# Shaping a nanobody against Nocardia NIPSNAP

Target, NIPSNAP from Nocardia: MTTTVTVIDEIAVPRERVEEWSRRWRSDYLPGAGDRGMRVIRQCRGFTSADTVTLLIQWELPGIYEFYRMRAAAGADDGVSRFWQWTDSLAVARSRRVLEEVR

Starting nanobody: EVQLVESGGGLVQPGGSLRLSCAASGFTFSDYYMSWVRQAPGKGLEWIGRIDYDGDTLYNPSLKSLVTISRDNSKNTLYLQMNSLRAEDTATYYCARIPIVYYNGKLLLAYDMDYWGQGTTVTVSS

The two are predicted to dock like this:
């Protein structure tokens, strides 16, 4: 009935900021994301021809209802807002996709 | 250009019923899954449900008994029927298009929805 939902974060940061961003993500964002029901499935790096590295983070949630509940909880958390504001201060670009497999 | 235009909102008494419409243009409506989402004043977005090409639906479990989503592909129109309305159903109601994307060799529904309507406001008040 309900199909799992995959969330894909792509964060493009300057090459020299990759380790700093990854460290802050792991310490400041990841624990809360887990508490809100997001489970990390995969992490990847892609390179860009400019001095930019794209970090890809794949998460899983049990369904779209759980995703919307998670998003509401994240929106009420000032720490989440501060993390993404900080990310936006250094990132070249970022995006989030929320995906469900078509049967 | 893709456009989604909701209509049918307004003031309704508790216990009443209301049918919202979403007129779609600028794309092949019958090729897309569609969704309804609402936002109560001062609250976050709440997903209501989705409908596939053939009219099969999936609903938010807490709203399943109150809403029915349907579509008329010949009229490029999406519908939301709401019954037994309560004060907590006061919200702005949006229709949104769910694209299918290709990712990692698979076709996936993208719930980051690429196009949204402007919304129609429903107020449930005595």
């Amino acid at each position: 009935m309900t199909t799992t939902v995959t969330v894909i974060d792509e964060i493009a940061v300057p090459r020299e900021r990759v380790e700093e961003w990854s460290r802050r993500w792991r310490s400041d964002y990841l624990p809360g994301a887990g508490d809100r029901g997001m489970r990390v499935i995969r992490q990847c790096r892609g390179f860009t021809s400019a001095d930019t590295v794209t970090l890809l983070i794949q998460w899983e949630l049990p369904g779209i209802y759980e995703f919307y509940r998670m998003r509401a909880a994240a929106g009420a958390d000032d720490g989440v807002s501060r993390f993404w504001q900080w990310t936006d201060s250094l990132a070249v670009a970022r995006s989030r996709r929320v995906l469900e497999e078509v049967r | 250009e893709v456009q989604l235009v909701e209509s049918g909102g307004g003031l309704v008494q508790p216990g009443g019923s209301l049918r919202l419409s979403c007129a779609a243009s600028g794309f092949t409506f019958s090729d897309y899954y569609m969704s309804w989402v609402r936002q109560a004043p001062g609250k976050g977005l709440e997903w209501i449900g989705r409908i596939d090409y053939d009219g099969d639906t999936l609903y938010n479990p807490s709203l399943k008994s109150l809403v029915t989503i349907s579509r008329d592909n010949s009229k490029n129109t999406l519908y939301l029927q709401m019954n037994s309305l309560r004060a907590e159903d006061t919200a702005t109601y949006y229709c949104a298009r769910i694209p299918i994307v290709y990712y990692n060799g698979k076709l996936l529904l993208a719930y980051d929805m690429d196009y949204w309507g402007q919304g129609t406001t429903v107020t449930v008040s005595s």

The binder's CDR3 loop pairs its backbone with the target's Val98 to Val102 stretch, while its framework meets a helix bearing Ile64, Tyr65 and Tyr68. Numbering is sequential along each chain, and three-letter names denote target residues unless assigned to the binder.

All structures and binding outcomes here are computational predictions, not measurements. Each candidate mutates the baseline, the best design so far, and is compared with it.

## The CDR3 tip and the target strand

Q: What if asparagine 104 goes to tryptophan and leucine 108 to tyrosine? The asparagine grazes target Arg42; the leucine lies along Leu99, Glu100 and Glu101.

A: This candidate is predicted to bind far better and becomes the baseline. The tryptophan reaches Ile8, Leu56 and Gln58, position 108 keeps its partners, and binder Tyr103 gains a hydrogen bond to Glu10. Added burial may explain the gain, though neither mutation is tested alone.

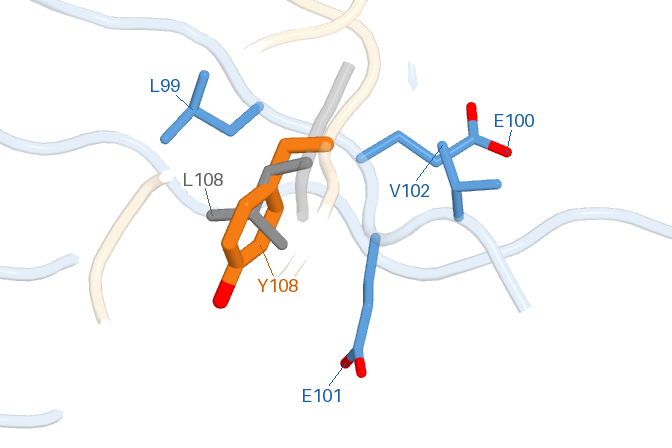
Leucine 108 to tyrosine beside target Leu99 to Val102, with the old side chain gray, the new orange and the target blue. Only one of the repeated predictions is pictured each time, with dashes for its possible hydrogen bonds; the text counts only contacts that most of the models share.

Q: How about arginine 50 to tyrosine, tyrosine 103 to histidine and tyrosine 111 to threonine? The arginine salt-bridges Glu100; tyrosine 103 touches Ile8, Glu10 and Leu99; tyrosine 111 meets Ile64, Val98 and Glu100.

A: The combination is expected to hurt greatly. No reliable pose emerges, perhaps because two polar links to Glu100 are removed.

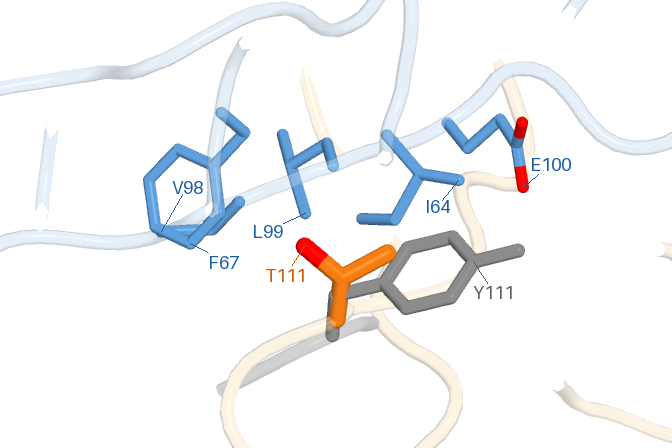
Tyrosine 111 to threonine near target Ile64, Val98 and Glu100.

Q: What comes of tyrosine 103 to valine, leucine 109 to tyrosine and methionine 113 to phenylalanine? The tyrosine contacts Ile8, Glu10 and Leu99, the leucine meets Glu100 and Val102, and the methionine brushes Tyr68.

A: Binding is predicted to be better, so all three carry forward. The valine keeps only Leu99, position 109 retains its contacts, and the phenylalanine rests against Tyr68. That aromatic contact may help offset binder Arg50 losing its salt bridge.

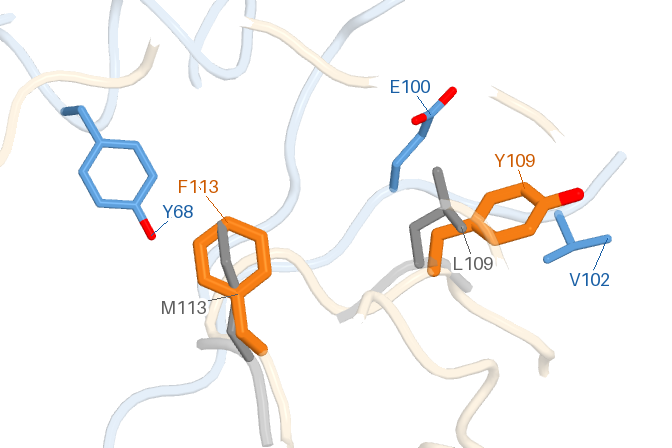
Leucine 109 to tyrosine and methionine 113 to phenylalanine, with target Tyr68, Glu100 and Val102.

Q: What about valine 103 to tyrosine, tryptophan 104 to arginine and phenylalanine 113 to lysine? The valine touches Leu99, the tryptophan now covers Ile8, Arg42 and Leu56, and the phenylalanine meets Tyr68.

A: These are predicted to be tolerated without gain, and the baseline stays. The arginine faces like-charged Arg42, a cost possibly balanced by the tyrosine reaching Ile8 and binder Arg50 regaining its salt bridge.

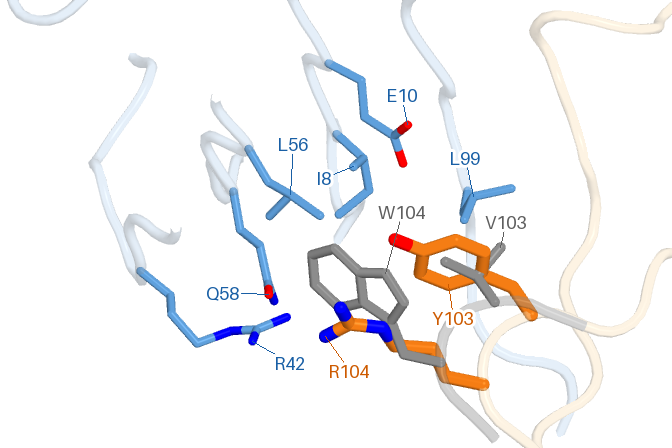
Tryptophan 104 to arginine and valine 103 to tyrosine, near target Ile8, Arg42 and Leu99.

## Around target Val98 and Glu100

Q: What if isoleucine 100 goes to proline, valine 103 to isoleucine and tyrosine 111 to phenylalanine? The first two touch Val102 and Leu99 respectively; the tyrosine leans on Ile64 and hydrogen-bonds to Glu100.

A: The candidate is predicted to bind far worse. The new isoleucine adds Ile8, but proline loses Val102 and phenylalanine lacks the hydroxyl for Glu100. Either loss could matter.

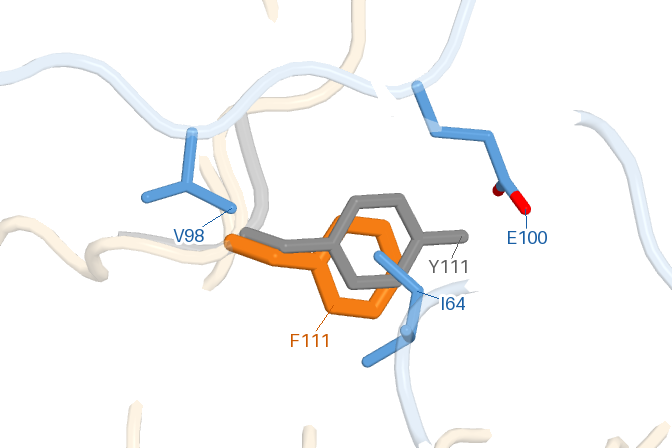
Tyrosine 111 to phenylalanine beside target Ile64, Val98 and Glu100.

Q: How do tryptophan 104 to arginine and tyrosine 109 to leucine fare? The tryptophan covers Ile8, Arg42 and Leu56; the tyrosine meets Glu100 and Val102.

A: The pair is expected to hurt. Leucine preserves the strand contacts, but binder Val103 leaves Leu99 and the arginine approaches Arg42. Lost packing and charge repulsion are plausible causes.

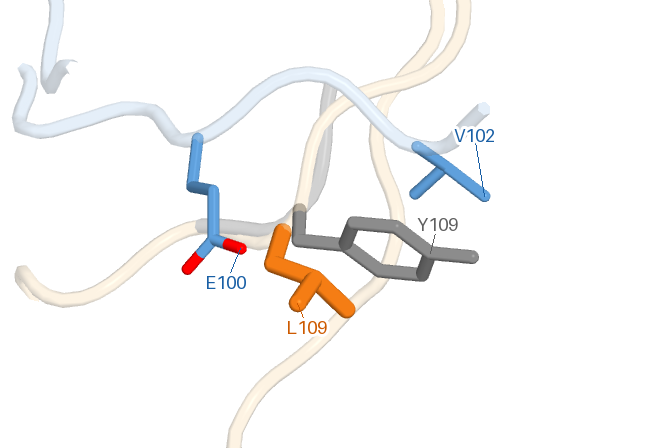
Tyrosine 109 to leucine against target Glu100 and Val102.

Q: What follows from tyrosine 109 to phenylalanine, tyrosine 111 to asparagine and phenylalanine 113 to isoleucine? Both tyrosines touch Glu100, and the original phenylalanine contacts Tyr68.

A: They are predicted to be very damaging. Backbone pairing survives, but positions 109 and 111 lose their side-chain contacts with Glu100, and isoleucine only skims Tyr68. The looser fit probably contributes.

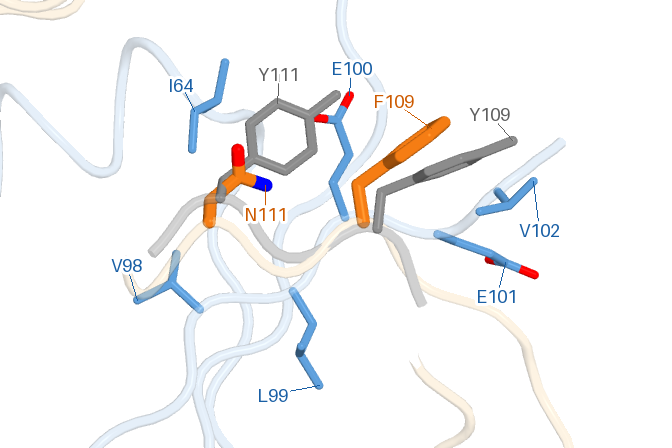
Tyrosine 111 to asparagine and tyrosine 109 to phenylalanine, near target Ile64, Glu100 and Val102.

Q: And tyrosine 108 to asparagine, tyrosine 109 to phenylalanine and aspartate 112 to leucine? The tyrosines span Leu99 to Val102; the aspartate salt-bridges Arg97 and hydrogen-bonds to the Val98 backbone.

A: Much worse binding is predicted. The asparagine bonds to the Glu101 backbone and phenylalanine keeps its predecessor's contacts. Leucine reaches Phe67, Arg96 and Val98, but that packing may not repay the aspartate's lost polar bonds.

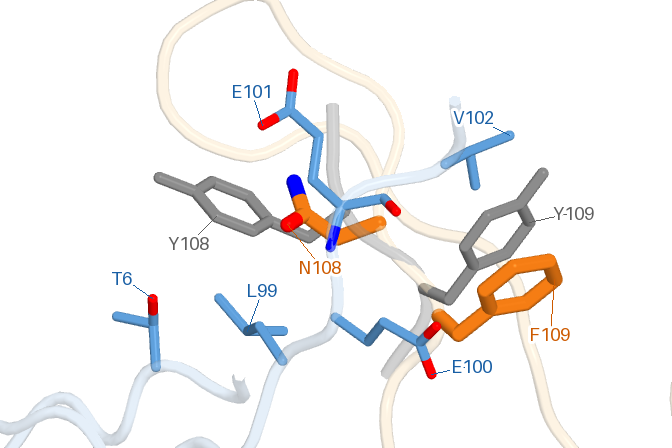
Tyrosine 108 to asparagine and tyrosine 109 to phenylalanine, along target Leu99 to Val102.

Q: What happens with tyrosine 108 to phenylalanine and alanine 110 to tryptophan? The tyrosine lines Leu99 to Glu101, while the alanine lightly touches Arg97 to Leu99.

A: This is expected to hurt severely, and no convincing pose is found. Tryptophan may be too bulky beside the paired strand.

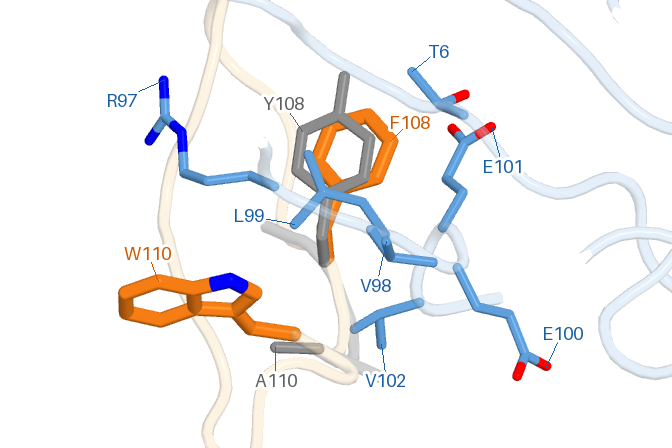
Tyrosine 108 to phenylalanine and alanine 110 to tryptophan, along target Arg97 to Val102.

## Target Arg42 and the paired backbones

Q: What do valine 103 to isoleucine and tryptophan 104 to glutamate do? The valine sits on Leu99, the tryptophan on Ile8, Arg42 and Leu56.

A: Predicted binding is about unchanged, and the baseline holds. Isoleucine keeps Leu99, while glutamate forms a salt bridge with Arg42 that may substitute for the ring's packing.

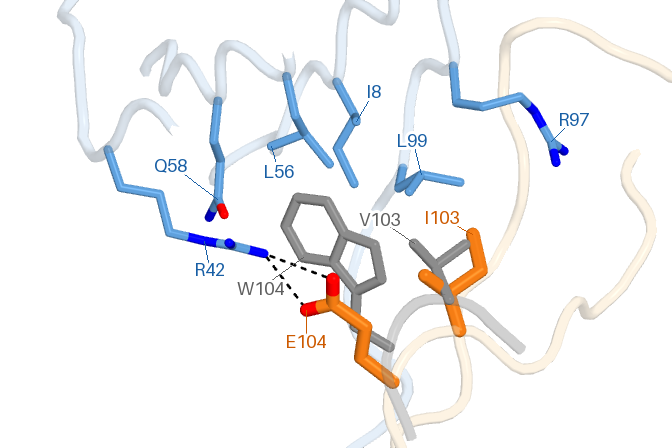
Tryptophan 104 to glutamate and valine 103 to isoleucine, near target Ile8, Arg42 and Leu99.

Q: How about tryptophan 104 to glycine, leucine 107 to valine and tyrosine 111 to leucine? The tryptophan covers the Ile8 patch, leucine 107 pairs with Val102, and the tyrosine spans Ile64 and Glu100.

A: The trio is predicted to be highly damaging. With no dependable pose, the loss of two aromatic contacts is only a possible explanation.

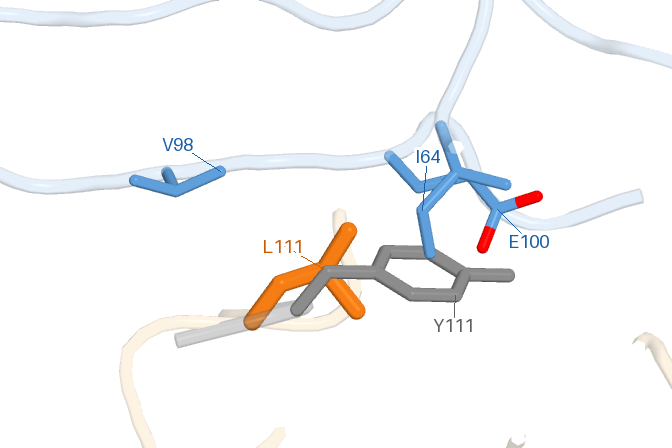
Tyrosine 111 to leucine among target Ile64, Val98 and Glu100.

Q: What if tyrosine 111 goes to threonine and aspartate 112 to glutamate? Both bond to the Val98 backbone; the tyrosine also holds Glu100, and the aspartate Arg97.

A: The candidate is predicted to bind much worse and cannot be placed reliably. Keeping the negative charge seems insufficient when its reach changes and the neighbouring ring disappears.

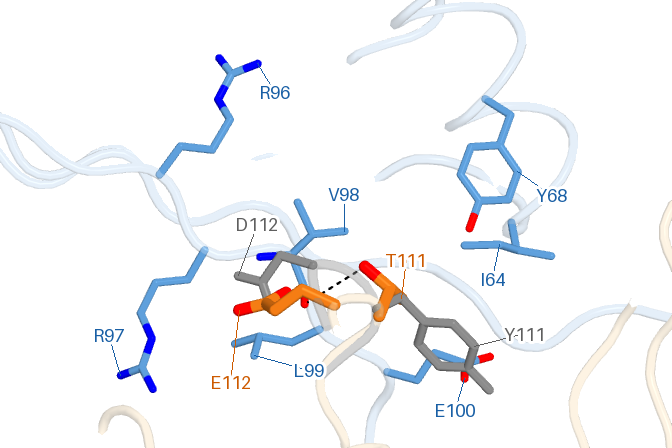
Tyrosine 111 to threonine and aspartate 112 to glutamate, near target Ile64, Arg97 and Glu100.

Q: What of valine 103 to isoleucine, tyrosine 109 to glutamine and aspartate 112 to alanine? The valine meets Leu99, the tyrosine Glu100 and Val102, and the aspartate Arg97 and Val98.

A: Together they are expected to hurt badly, leaving the pose uncertain. Removing the charge that pairs with Arg97 is one likely contributor.

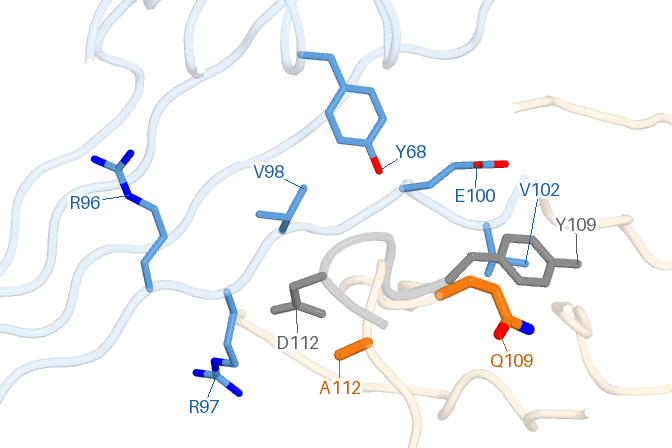
Tyrosine 109 to glutamine and aspartate 112 to alanine, with target Arg97, Glu100 and Val102.

## From target Val102 to the helix

Q: How do tryptophan 104 to asparagine, leucine 107 to serine and tyrosine 109 to leucine fare? The tryptophan occupies the Ile8 patch, and the other two touch Val102.

A: Worse binding is predicted. Serine and leucine maintain the backbone pairing, but asparagine finds no lasting partner, and binder Ile100 and Val103 lose their packing. Reduced burial may be responsible.

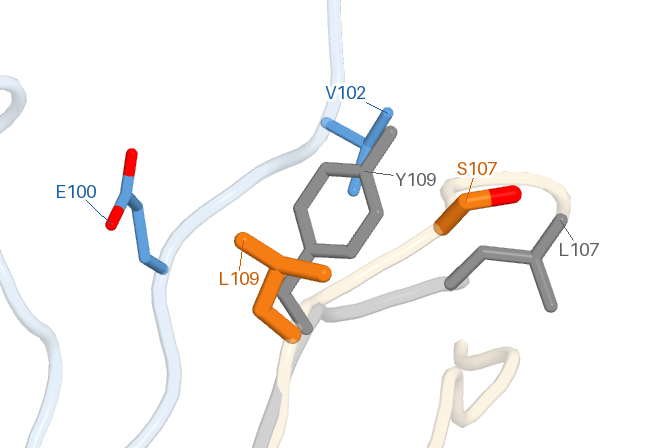
Tyrosine 109 to leucine and leucine 107 to serine, beside target Glu100 and Val102.

Q: What about leucine 58 to isoleucine in CDR2, with tryptophan 104 to asparagine and tyrosine 109 to leucine? Leucine 58 touches Thr3, the tryptophan the Ile8 patch, and the tyrosine Glu100 and Val102.

A: This too is expected to hurt. Position 109 keeps its contacts, while 58 and 104 disengage, again suggesting a cost from lost packing.

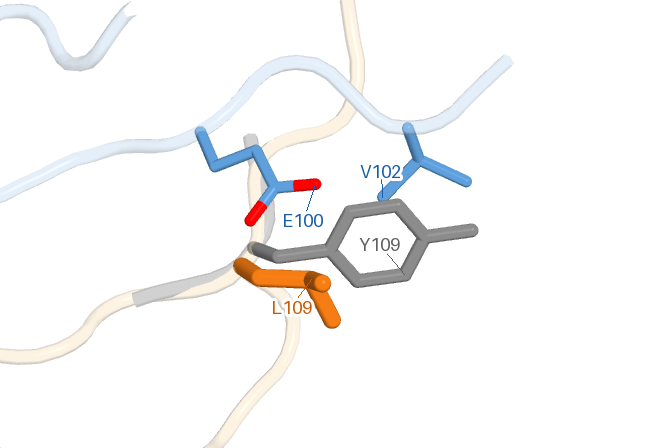
Tyrosine 109 to leucine next to target Glu100 and Val102.

Q: What comes of tryptophan 104 to arginine, tyrosine 109 to leucine and phenylalanine 113 to lysine? The tryptophan covers Ile8, Arg42 and Leu56, the tyrosine meets Glu100 and Val102, and the phenylalanine touches Tyr68.

A: The set is predicted to be advantageous and becomes the baseline. The arginine sits near Arg42, leucine keeps the strand contacts, and binder Arg50 regains Glu100. The first two mutations alone are expected to hurt, so lysine makes the difference in this setting. It only grazes Arg97, and although binder Val37 now meets Tyr68, the contacts do not clearly explain the gain.

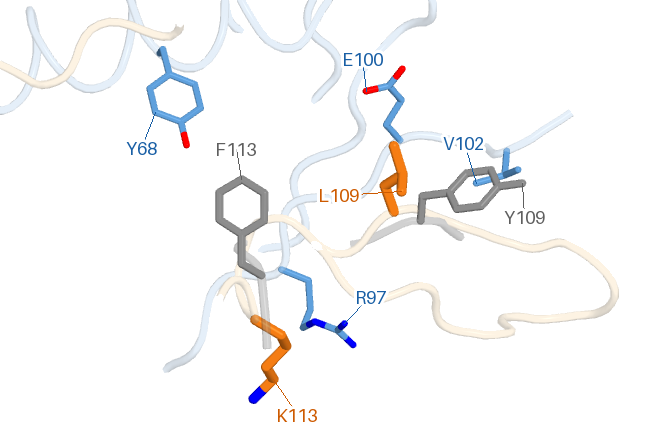
Tyrosine 109 to leucine and phenylalanine 113 to lysine, with target Tyr68, Arg97, Glu100 and Val102.

## The whole interface

The best design overall: EVQLVESGGGLVQPGGSLRLSCAASGFTFSDYYMSWVRQAPGKGLEWIGRIDYDGDTLYNPSLKSLVTISRDNSKNTLYLQMNSLRAEDTATYYCARIPIVYVRGKLYLAYDKDYWGQGTTVTVSS

It differs from the start at binder Val103, Arg104, Tyr108 and Lys113, and is predicted to bind far better, with a confidently modelled interface.

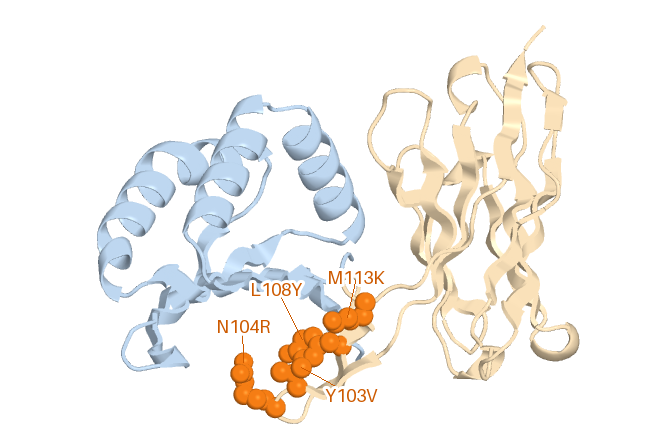
The final complex, with the target pale blue, the binder pale orange and side chains that differ from the start as orange spheres.

The predictions favor backbone pairing from binder positions 107, 109 and 111 to target Val102, Glu100 and Val98, with binder Trp47 and its framework neighbours against the helix. They favor tyrosine at binder 111, offering a ring for Ile64 and a hydroxyl for Glu100, and aspartate at 112 for Arg97. Every candidate changing either is predicted to bind far worse, though always with more than one mutation.

Elsewhere on the binder, tyrosine suits 108, leucine or tyrosine fits 109, and lysine is favored at 113 alongside arginine 104 and leucine 109. Position 104 accepts aromatic or charged side chains, depending on the accompanying mutations. The predictions argue against giving up packing without compensation, against stripping the polar bonds from 111 and 112, and, more tentatively, against bulk at 110.